# Questions for a Binder: An Exonuclease Domain Seen Residue by Residue

The target is the exonuclease domain-containing protein from unclassified Pelagibacterium.

Target sequence: MVLAAPPALRGIERVIVLDTETTGLQSYDKIITLAALCIEGNSLIQRSLYLCFDPRKDSHPQAEAVHGWDNWTTRFQDLFADHADDIHEWMQWGDKLVMHNAQYDMHYLQREMRKSERQPLAHPTFCTMERARGIWRGQKAGLDDCIARIGGKRRAGRHNALEDAFYTASLYLHFNGRHLSVPHVDKWPMPRNYKEPTPRHFRDTPPRSGGRRCFRRGLTGRRALDSSR

Starting binder sequence: MSSAFGMDIEDTFDIDGYKLLIFTTSSGKKEVSIFGDDEDEDEDLAELFKQKLKSRKISLNDREKLEELFKEVIKEYREKKKQ

Structure prediction before any mutation:
Amino acid sequence: MVLAAPPALRGIERVIVLDTETTGLQSYDKIITLAALCIEGNSLIQRSLYLCFDPRKDSHPQAEAVHGWDNWTTRFQDLFADHADDIHEWMQWGDKLVMHNAQYDMHYLQREMRKSERQPLAHPTFCTMERARGIWRGQKAGLDDCIARIGGKRRAGRHNALEDAFYTASLYLHFNGRHLSVPHVDKWPMPRNYKEPTPRHFRDTPPRSGGRRCFRRGLTGRRALDSSR
Amino acid sequence: MSSAFGMDIEDTFDIDGYKLLIFTTSSGKKEVSIFGDDEDEDEDLAELFKQKLKSRKISLNDREKLEELFKEVIKEYREKKKQ
Repeated sequence: MVLAAPPALRGIERVIVLDTETTGLQSYDKIITLAALCIEGNSLIQRSLYLCFDPRKDSHPQAEAVHGWDNWTTRFQDLFADHADDIHEWMQWGDKLVMHNAQYDMHYLQREMRKSERQPLAHPTFCTMERARGIWRGQKAGLDDCIARIGGKRRAGRHNALEDAFYTASLYLHFNGRHLSVPHVDKWPMPRNYKEPTPRHFRDTPPRSGGRRCFRRGLTGRRALDSSR
Repeated sequence: MSSAFGMDIEDTFDIDGYKLLIFTTSSGKKEVSIFGDDEDEDEDLAELFKQKLKSRKISLNDREKLEELFKEVIKEYREKKKQ
């Protein structure tokens, strides 16, 4: 197998900017979506990832209000484990991972990799929030605050992980002396692996987390949830 | 997560491999999260910490009481784990 050339041989750094949506703010919460954008030589390139998952638990109501993924819809999605190998391989293109609050996103990602029996992501990380705190001492370092400070404006209303990955990339590139205008998009695309849920009747309750996905597969066996591969 | 609930980390306490995070959500409410090495352990610690916060009416603005409580919770959890 031919391995990708190391950064020194390429002469161009490959950066993956990523963001997640989770079921809540606690360390034991789970990933619902993962979005990633690629930067090569300080330019955003057309290589991206946007996936959604069944976290196998309900979202905290405040988290649901932010991310918009109701518990009914999430139960129809693939498990993270169904995509863990593909995600791990996809990430190997990059020399480092960039996140706004990197400790947070890496916590959830590494836990999911471990649970899927994959090696951890070994990339160096760069936290735009930590960088912002170093430059703008004593000031708030939330993504909205940072984007406003560099002359941008995050769209009002609900944001998804893909949109926020663009804002994080914009902030990262600003730290490198570059400008990136985040696209004004009326309707962001759905994740690549999105599965339309069965229409919900008013008496239906969401499927229960844990092995309850098996009742959806009925008699097909355990791999039915990742059949889209 | 860079959205509403991961807004600003106001305080951290690092004790014995556990990290207690205090942050402000987009609504302006302070929240707490415990990050350790193990998901189930983190959840047990968080549940115990929250129960004691409520029962003792400790403010999330009171750094000294929060740190003392967090130390107590870790010690109590470890004693239970030994049994």

Every structure and binding effect described here is computed from structural models; none has been measured.

## 1. p.Asp8Thr/p.Lys19Met/p.Glu39Asp

In the starting design, our first current lead, strand residue Asp8 forms a salt bridge with the target's Arg133 but sits near its like-charged Asp145. Lys19, also on a strand, only grazes Gln103. Helix residue Glu39 packs against Tyr28 and Arg111 and forms salt bridges with Lys30 and Lys115. What's the binding verdict on p.Asp8Thr/p.Lys19Met/p.Glu39Asp?

Prediction: unfavorable, with weaker binding. The lead stays as it was. The variant's contacts can't be modelled reliably. One plausible factor is Thr8, which has no charge to offer Arg133, but the three edits are not separated.

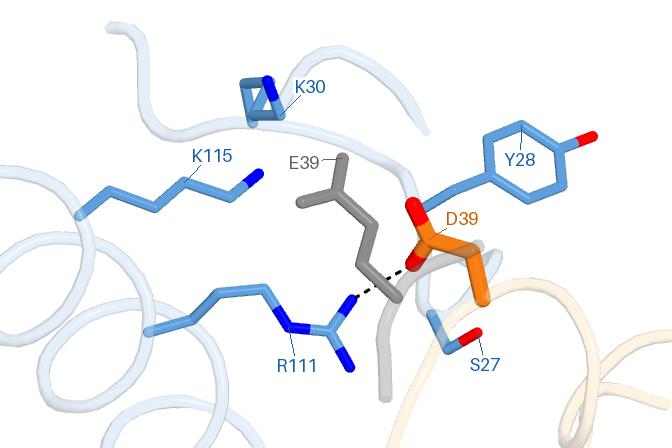
Close-up of p.Glu39Asp, with the old side chain in gray, the new one in orange and the target's Ser27, Tyr28, Lys30, Arg111 and Lys115 in blue. Here and below, any dashes link polar atoms that lie close in one sampled model; the text follows the consensus of the predictions, so the two can differ.

## 2. p.Ser33Lys/p.Glu39Gln

The binder's Ser33, on its third strand, packs on the target's Gln26, and its side chain hydrogen-bonds to the backbone of Leu25 and Ser27. Glu39 is the helix residue from step 1, still paired with Lys30 and Lys115. Would it be possible for you to tell me how binding shifts, if at all, with this double variant?

Prediction: it shifts downward, and the lead is kept. No dependable contacts emerge for either new residue. Gln39 is neutral, so it cannot form Glu39's salt bridges, which may contribute; Lys33's share is unknown.

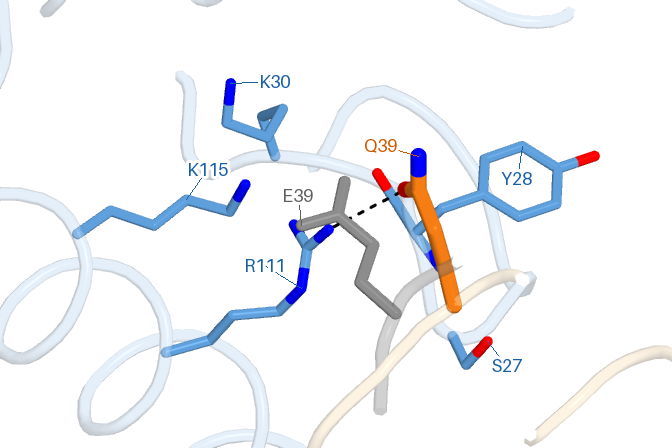
Close-up of p.Glu39Gln with the target's Ser27, Tyr28, Lys30, Arg111 and Lys115.

## 3. p.Glu43Lys

Glu43 lies one helical turn beyond Glu39 and packs on the target's Tyr28. This edit reverses its charge. True or false: p.Glu43Lys makes the binder a weaker binder of the target.

Prediction: false; binding barely shifts, so the lead does not change. The new side chain's position is uncertain. Since Glu43 makes no salt bridge in the lead, its charge may simply matter little here.

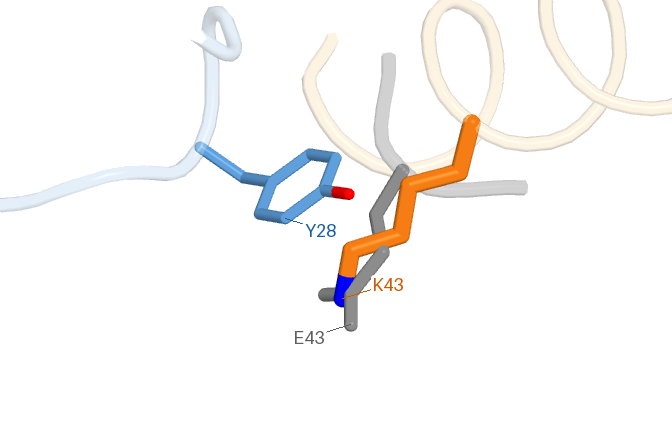
Close-up of p.Glu43Lys with the target's Tyr28.

## 4. p.Glu39Tyr/p.Asp42Glu

Glu39 again holds its place by Tyr28, Arg111, Lys30 and Lys115. Its helix neighbor Asp42 packs on and hydrogen-bonds to the target's Ser27 and forms a salt bridge with Arg111. Assess whether the p.Glu39Tyr/p.Asp42Glu variant is likely to gain or lose affinity for the target.

Prediction: likely to lose affinity. The lead remains in place. The model gives no trustworthy contacts for the pair. Tyr39 lacks the negative charge that suits the target's lysines, a possible reason, while Glu42 keeps its charge and is not judged separately.

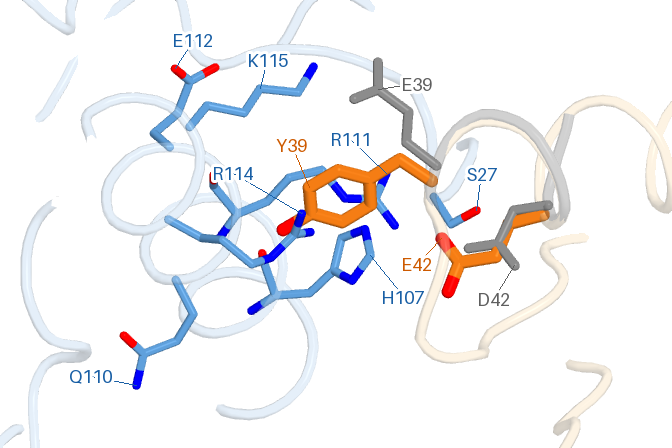
Close-up of p.Glu39Tyr/p.Asp42Glu, the variant laid onto the earlier design's pose, with the target's Ser27, His107, Gln110, Arg111, Glu112, Arg114 and Lys115.

## 5. p.Ser2Pro/p.Phe5Arg/p.Ser33His

Two of these edits fall in the binder's opening loop. Ser2 hydrogen-bonds to the target's Asp19 and packs on His100 and Leu143; Phe5 packs on Leu25 and Ala63. The third replaces Ser33, with its bonds to the backbone of Leu25 and Ser27. Does this triple variant weaken the interaction between the binder and the target?

Prediction: yes, it weakens the interaction, and the lead stands. The new contacts are unresolved. Charged Arg5 is a poor match for the greasy surface that Phe5 covers, which may play a part, though any of the three could be responsible.

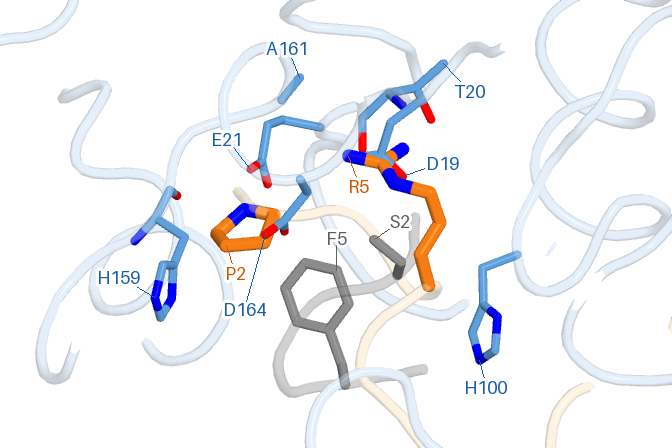
Close-up of p.Ser2Pro/p.Phe5Arg, the variant laid onto the earlier design's pose, with the target's Asp19, Thr20, Glu21, His100, His159, Ala161 and Asp164.

## 6. p.Ser2His/p.Gly6Leu/p.Ser33Gln

Ser2 and Ser33 still make the contacts described in step 5. Gly6, in the same loop as Ser2, comes only lightly against the target's Met129. What's the binding verdict on p.Ser2His/p.Gly6Leu/p.Ser33Gln?

Prediction: unfavorable, with weaker binding; the lead carries on unchanged. The modelled placement is too uncertain to read. All three side chains grow, so crowding is possible, but nothing here shows which edit matters.

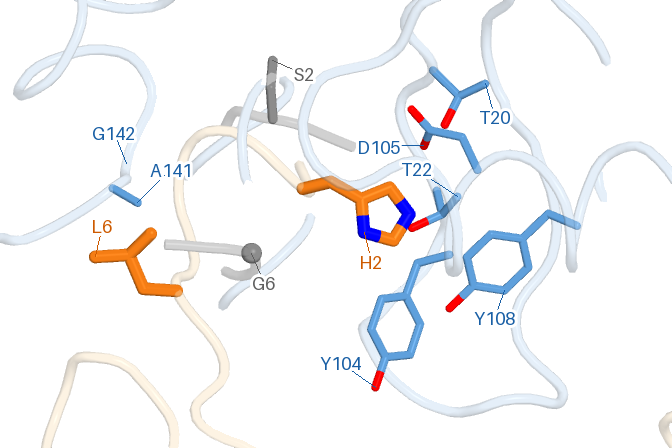
Close-up of p.Ser2His/p.Gly6Leu with the target's Thr20, Thr22, Tyr104, Asp105, Tyr108, Ala141 and Gly142.

## 7. p.Ala4Val

Ala4, a small loop residue, packs on the target's Val66. Would it be possible for you to tell me how binding shifts, if at all, with the p.Ala4Val variant of this binder?

Prediction: it doesn't shift, and Ala4 stays in the lead. Val4's contacts are not settled by the model. Both residues are nonpolar, which fits a neutral result.

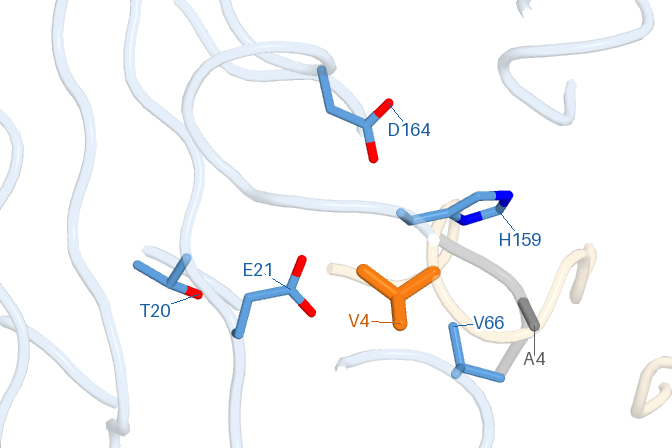
Close-up of p.Ala4Val with the target's Thr20, Glu21, Val66, His159 and Asp164.

## 8. p.Ser33Thr

Ser33 is back, this time alone. It packs on the target's Gln26 and bonds to the backbone of Leu25 and Ser27. True or false: p.Ser33Thr makes the binder a weaker binder of the target.

Prediction: false; it becomes a much stronger binder, and Thr33 enters the lead. Thr33 still packs on Gln26, and it hydrogen-bonds to Gln26 and to Ser27, including Ser27's backbone. The pose also shifts: Met1 gains a backbone pairing with Thr20 and packs on Thr22 and Ala63, while Ser2 leaves His100 and Leu143. Thr33 probably works because it keeps serine's hydroxyl and adds only a little bulk.

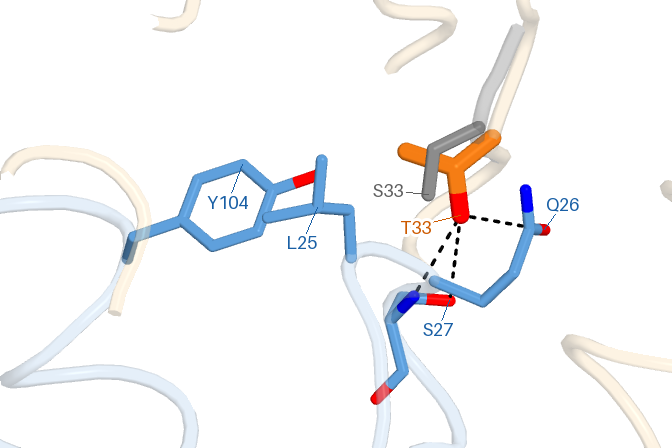
Close-up of p.Ser33Thr with the target's Leu25, Gln26, Ser27 and Tyr104.

## 9. p.Ser27Asn/p.Glu43Arg

The binder's own Ser27 sits in a loop and has no steady contact with the target. Glu43 packs on the target's Tyr28. Assess whether the p.Ser27Asn/p.Glu43Arg variant is likely to gain or lose affinity for the target.

Prediction: likely to lose affinity, and by a wide margin. The lead is retained. Asn27 merely brushes the target's Gln62, and Arg43 still packs on Tyr28. Elsewhere, Met1 leaves Ala63, Glu39 no longer packs on Lys30, and Thr33 loses a hydrogen bond to the target's Ser27. These changes don't fully explain so large a drop, nor say which edit causes it.

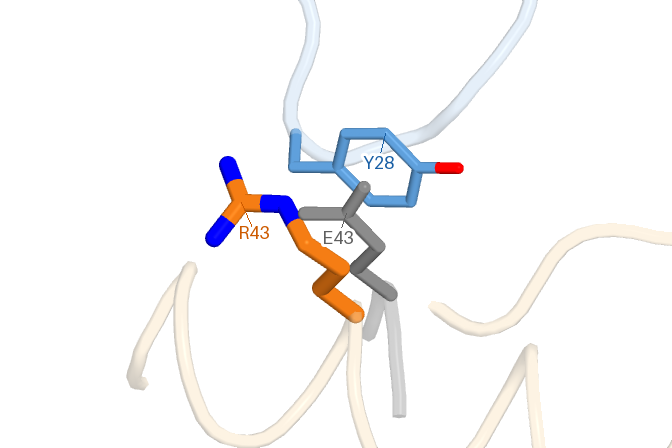
Close-up of p.Glu43Arg with the target's Tyr28.

## 10. p.Asp8Asn

In the lead's shifted pose, Asp8 forms its salt bridge with the target's Lys140 rather than Arg133. Does p.Asp8Asn weaken the interaction between the binder and the target?

Prediction: no, the interaction is essentially unaffected, and Asp8 stays in the lead. Asn8 has only light contact with Arg133, Lys140 and Ala141. It gives up the charge, so that salt bridge may add little in this pose.

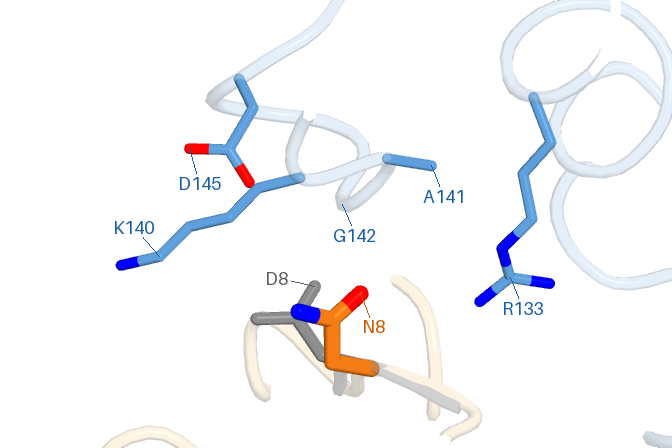
Close-up of p.Asp8Asn with the target's Arg133, Lys140, Ala141, Gly142 and Asp145.

## 11. p.Phe5Asn/p.Leu21Ile/p.Asp38Leu

Phe5 now packs on the target's Val66, strand residue Leu21 packs on Tyr104, and loop residue Asp38 lightly meets Arg111. What's the binding verdict on p.Phe5Asn/p.Leu21Ile/p.Asp38Leu?

Prediction: unfavorable, with much weaker binding. The lead holds. Asn5 does find partners, bonding to Asp19 and Asp164, pairing with Leu143's backbone, and packing on His100 and Leu143. Ile21 keeps Tyr104, and Leu38 lightly touches Arg111 and Arg114. But the pose shifts, and Met1 loses its contacts with Thr20, Glu21 and Thr22. Trading greasy Phe5 for polar Asn may contribute, though the edits are not separated.

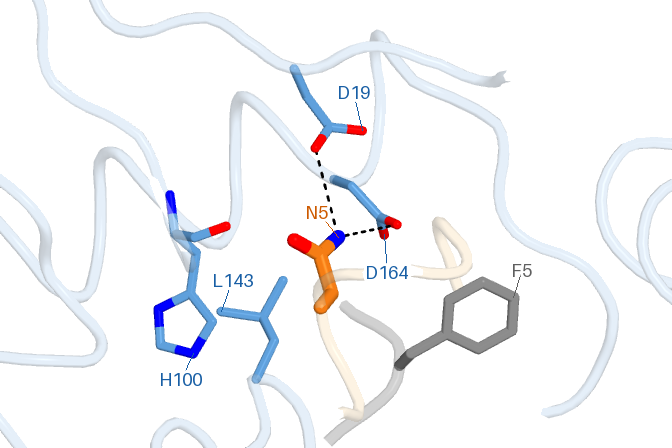
Close-up of p.Phe5Asn, the old binder laid onto the new pose, with the target's Asp19, His100, Leu143 and Asp164.

## 12. p.Ala4Ser/p.Asp42Glu

Ala4 now only skims the target's Arg154 and Asp164. Asp42 hydrogen-bonds to Ser27, packs on Ser27 and Tyr28, and pairs with Arg111. Would it be possible for you to tell me how binding shifts, if at all, with this double variant?

Prediction: it shifts upward, and both edits join the lead. Ser4 hydrogen-bonds to Asp19, packs on His100 and pairs with Leu143's backbone. Glu42 keeps Asp42's contacts and adds a bond to Tyr28's backbone. Met1 trades its Thr20 and Glu21 contacts for backbone bonds to Thr22 and packing on Gln62. Serine's polar side chain can bond where alanine's cannot, a likely help, but the two edits share the result.

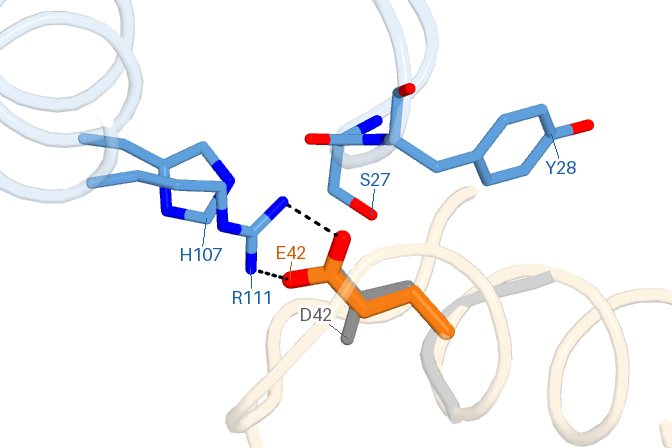
Close-up of p.Asp42Glu with the target's Ser27, Tyr28, His107 and Arg111.

## 13. p.Ala46Tyr

Ala46, further along the helix, makes slight contact with the target's Gln26. True or false: p.Ala46Tyr makes the binder a weaker binder of the target.

Prediction: false; its binding barely shifts, and Ala46 remains in the lead. Tyr46 packs on Gln26 and Tyr28, as a large aromatic side chain can. Why this extra packing brings no predicted benefit, the contacts don't say.

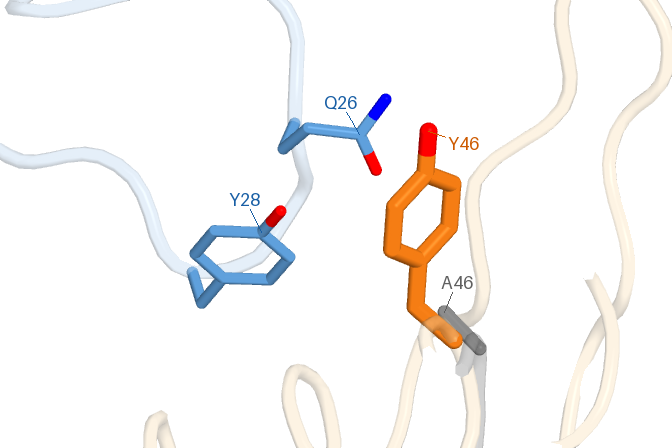
Close-up of p.Ala46Tyr with the target's Gln26 and Tyr28.

## 14. p.Phe35Tyr/p.Glu39Phe/p.Glu42Lys

Strand residue Phe35 packs on the target's Ser27, Tyr104 and His107. Glu39 forms salt bridges with Lys30 and Lys115, and Glu42 forms one with Arg111. Assess whether the p.Phe35Tyr/p.Glu39Phe/p.Glu42Lys variant is likely to gain or lose affinity for the target.

Prediction: likely to lose affinity, heavily. The lead is untouched. The variant's interface is not modelled with confidence. Two negative charges vanish opposite a basic patch, and Lys42 brings a positive one, so repulsion is a reasonable suspicion; Tyr35's part stays unknown.

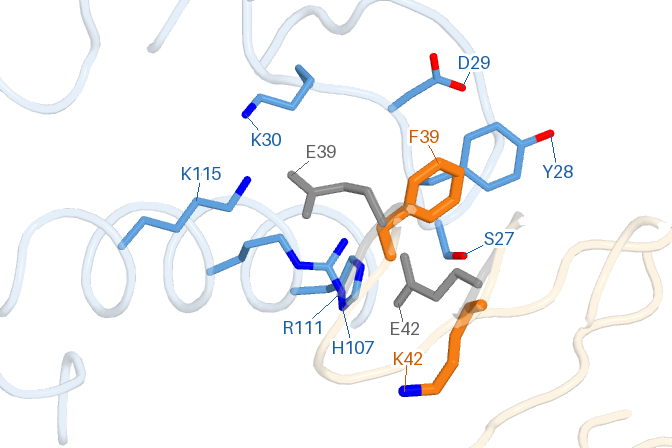
Close-up of p.Glu39Phe/p.Glu42Lys, the variant laid onto the earlier design's pose, with the target's Ser27, Tyr28, Asp29, Lys30, His107, Arg111 and Lys115.

## 15. p.Ser2Pro/p.Asp8Asn/p.Ala46Tyr

Ser2 hydrogen-bonds to the target's Asp19, and its backbone bonds to Glu21. Asp8 lightly touches Lys140 and Ala141, and Ala46 does the same with Gln26. Does this triple variant weaken the interaction between the binder and the target?

Prediction: no, the interaction tightens, and all three edits enter the lead. Pro2 gives up Ser2's bonds and packs on Tyr104. Asn8 packs on Lys140 and bonds to the backbone of Ala141 and Gly142. Tyr46 packs on Gln26 and Tyr28. Met1 returns to Thr20, Glu21 and Thr22. The added packing and polar contacts probably help together; no single edit can claim the result.

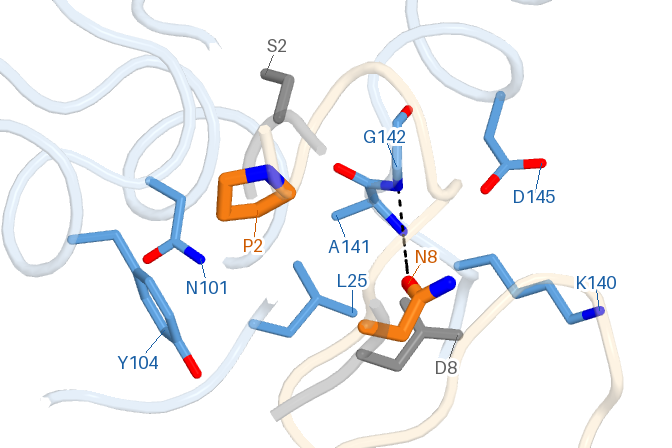
Close-up of p.Ser2Pro/p.Asp8Asn with the target's Leu25, Asn101, Tyr104, Lys140, Ala141, Gly142 and Asp145.

## The design that results

The best design overall is the lead after step 15, predicted to bind far more strongly than the start. It carries Pro2, Ser4, Asn8, Thr33, Glu42 and Tyr46.

Final binder sequence: MPSSFGMNIEDTFDIDGYKLLIFTTSSGKKEVTIFGDDEDEEEDLYELFKQKLKSRKISLNDREKLEELFKEVIKEYREKKKQ

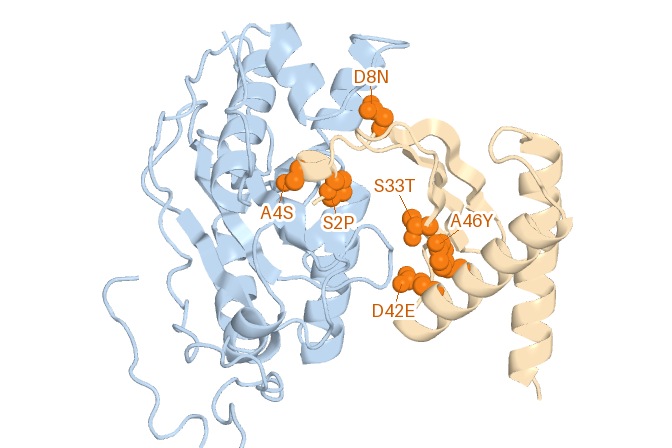
The whole final complex, target in pale blue and binder in pale orange, with the side chains that differ from the start as orange spheres.

## What this target wants from a binder

The predictions favor a small hydroxyl side chain at position 33, beside the target's Gln26 and Ser27. Threonine there is the clearest lesson, because it was tested alone. Lysine, histidine and glutamine appear only in weaker combinations.

On the helix, the predictions favor acidic residues at 39 and 42, facing the target's Lys30, Arg111 and Lys115. Every replacement of Glu39 falls in a losing set, even the shorter, still acidic aspartate, but none was tested alone. Glu42 appears in both a losing and a winning set, so its own value is open. Position 43 tolerates lysine, and Tyr46 is neutral alone.

In the opening loop, a greasy Phe5 suits Leu25, Ala63 and Val66; both polar or charged replacements sit in losing sets. Ser4 is promising beside Asp19, though unproven by itself. Pro2 appears in one weaker and one stronger combination, so its merit depends on context or on its companions. At position 8, asparagine is an acceptable substitute for aspartate.

What the predictions advise against is positive charge facing the basic patch around Arg111, loss of the acidic side chain at 39, and polar replacements for Phe5. Each of these warnings rests on combined edits, and so remains a strong suspicion rather than a settled rule.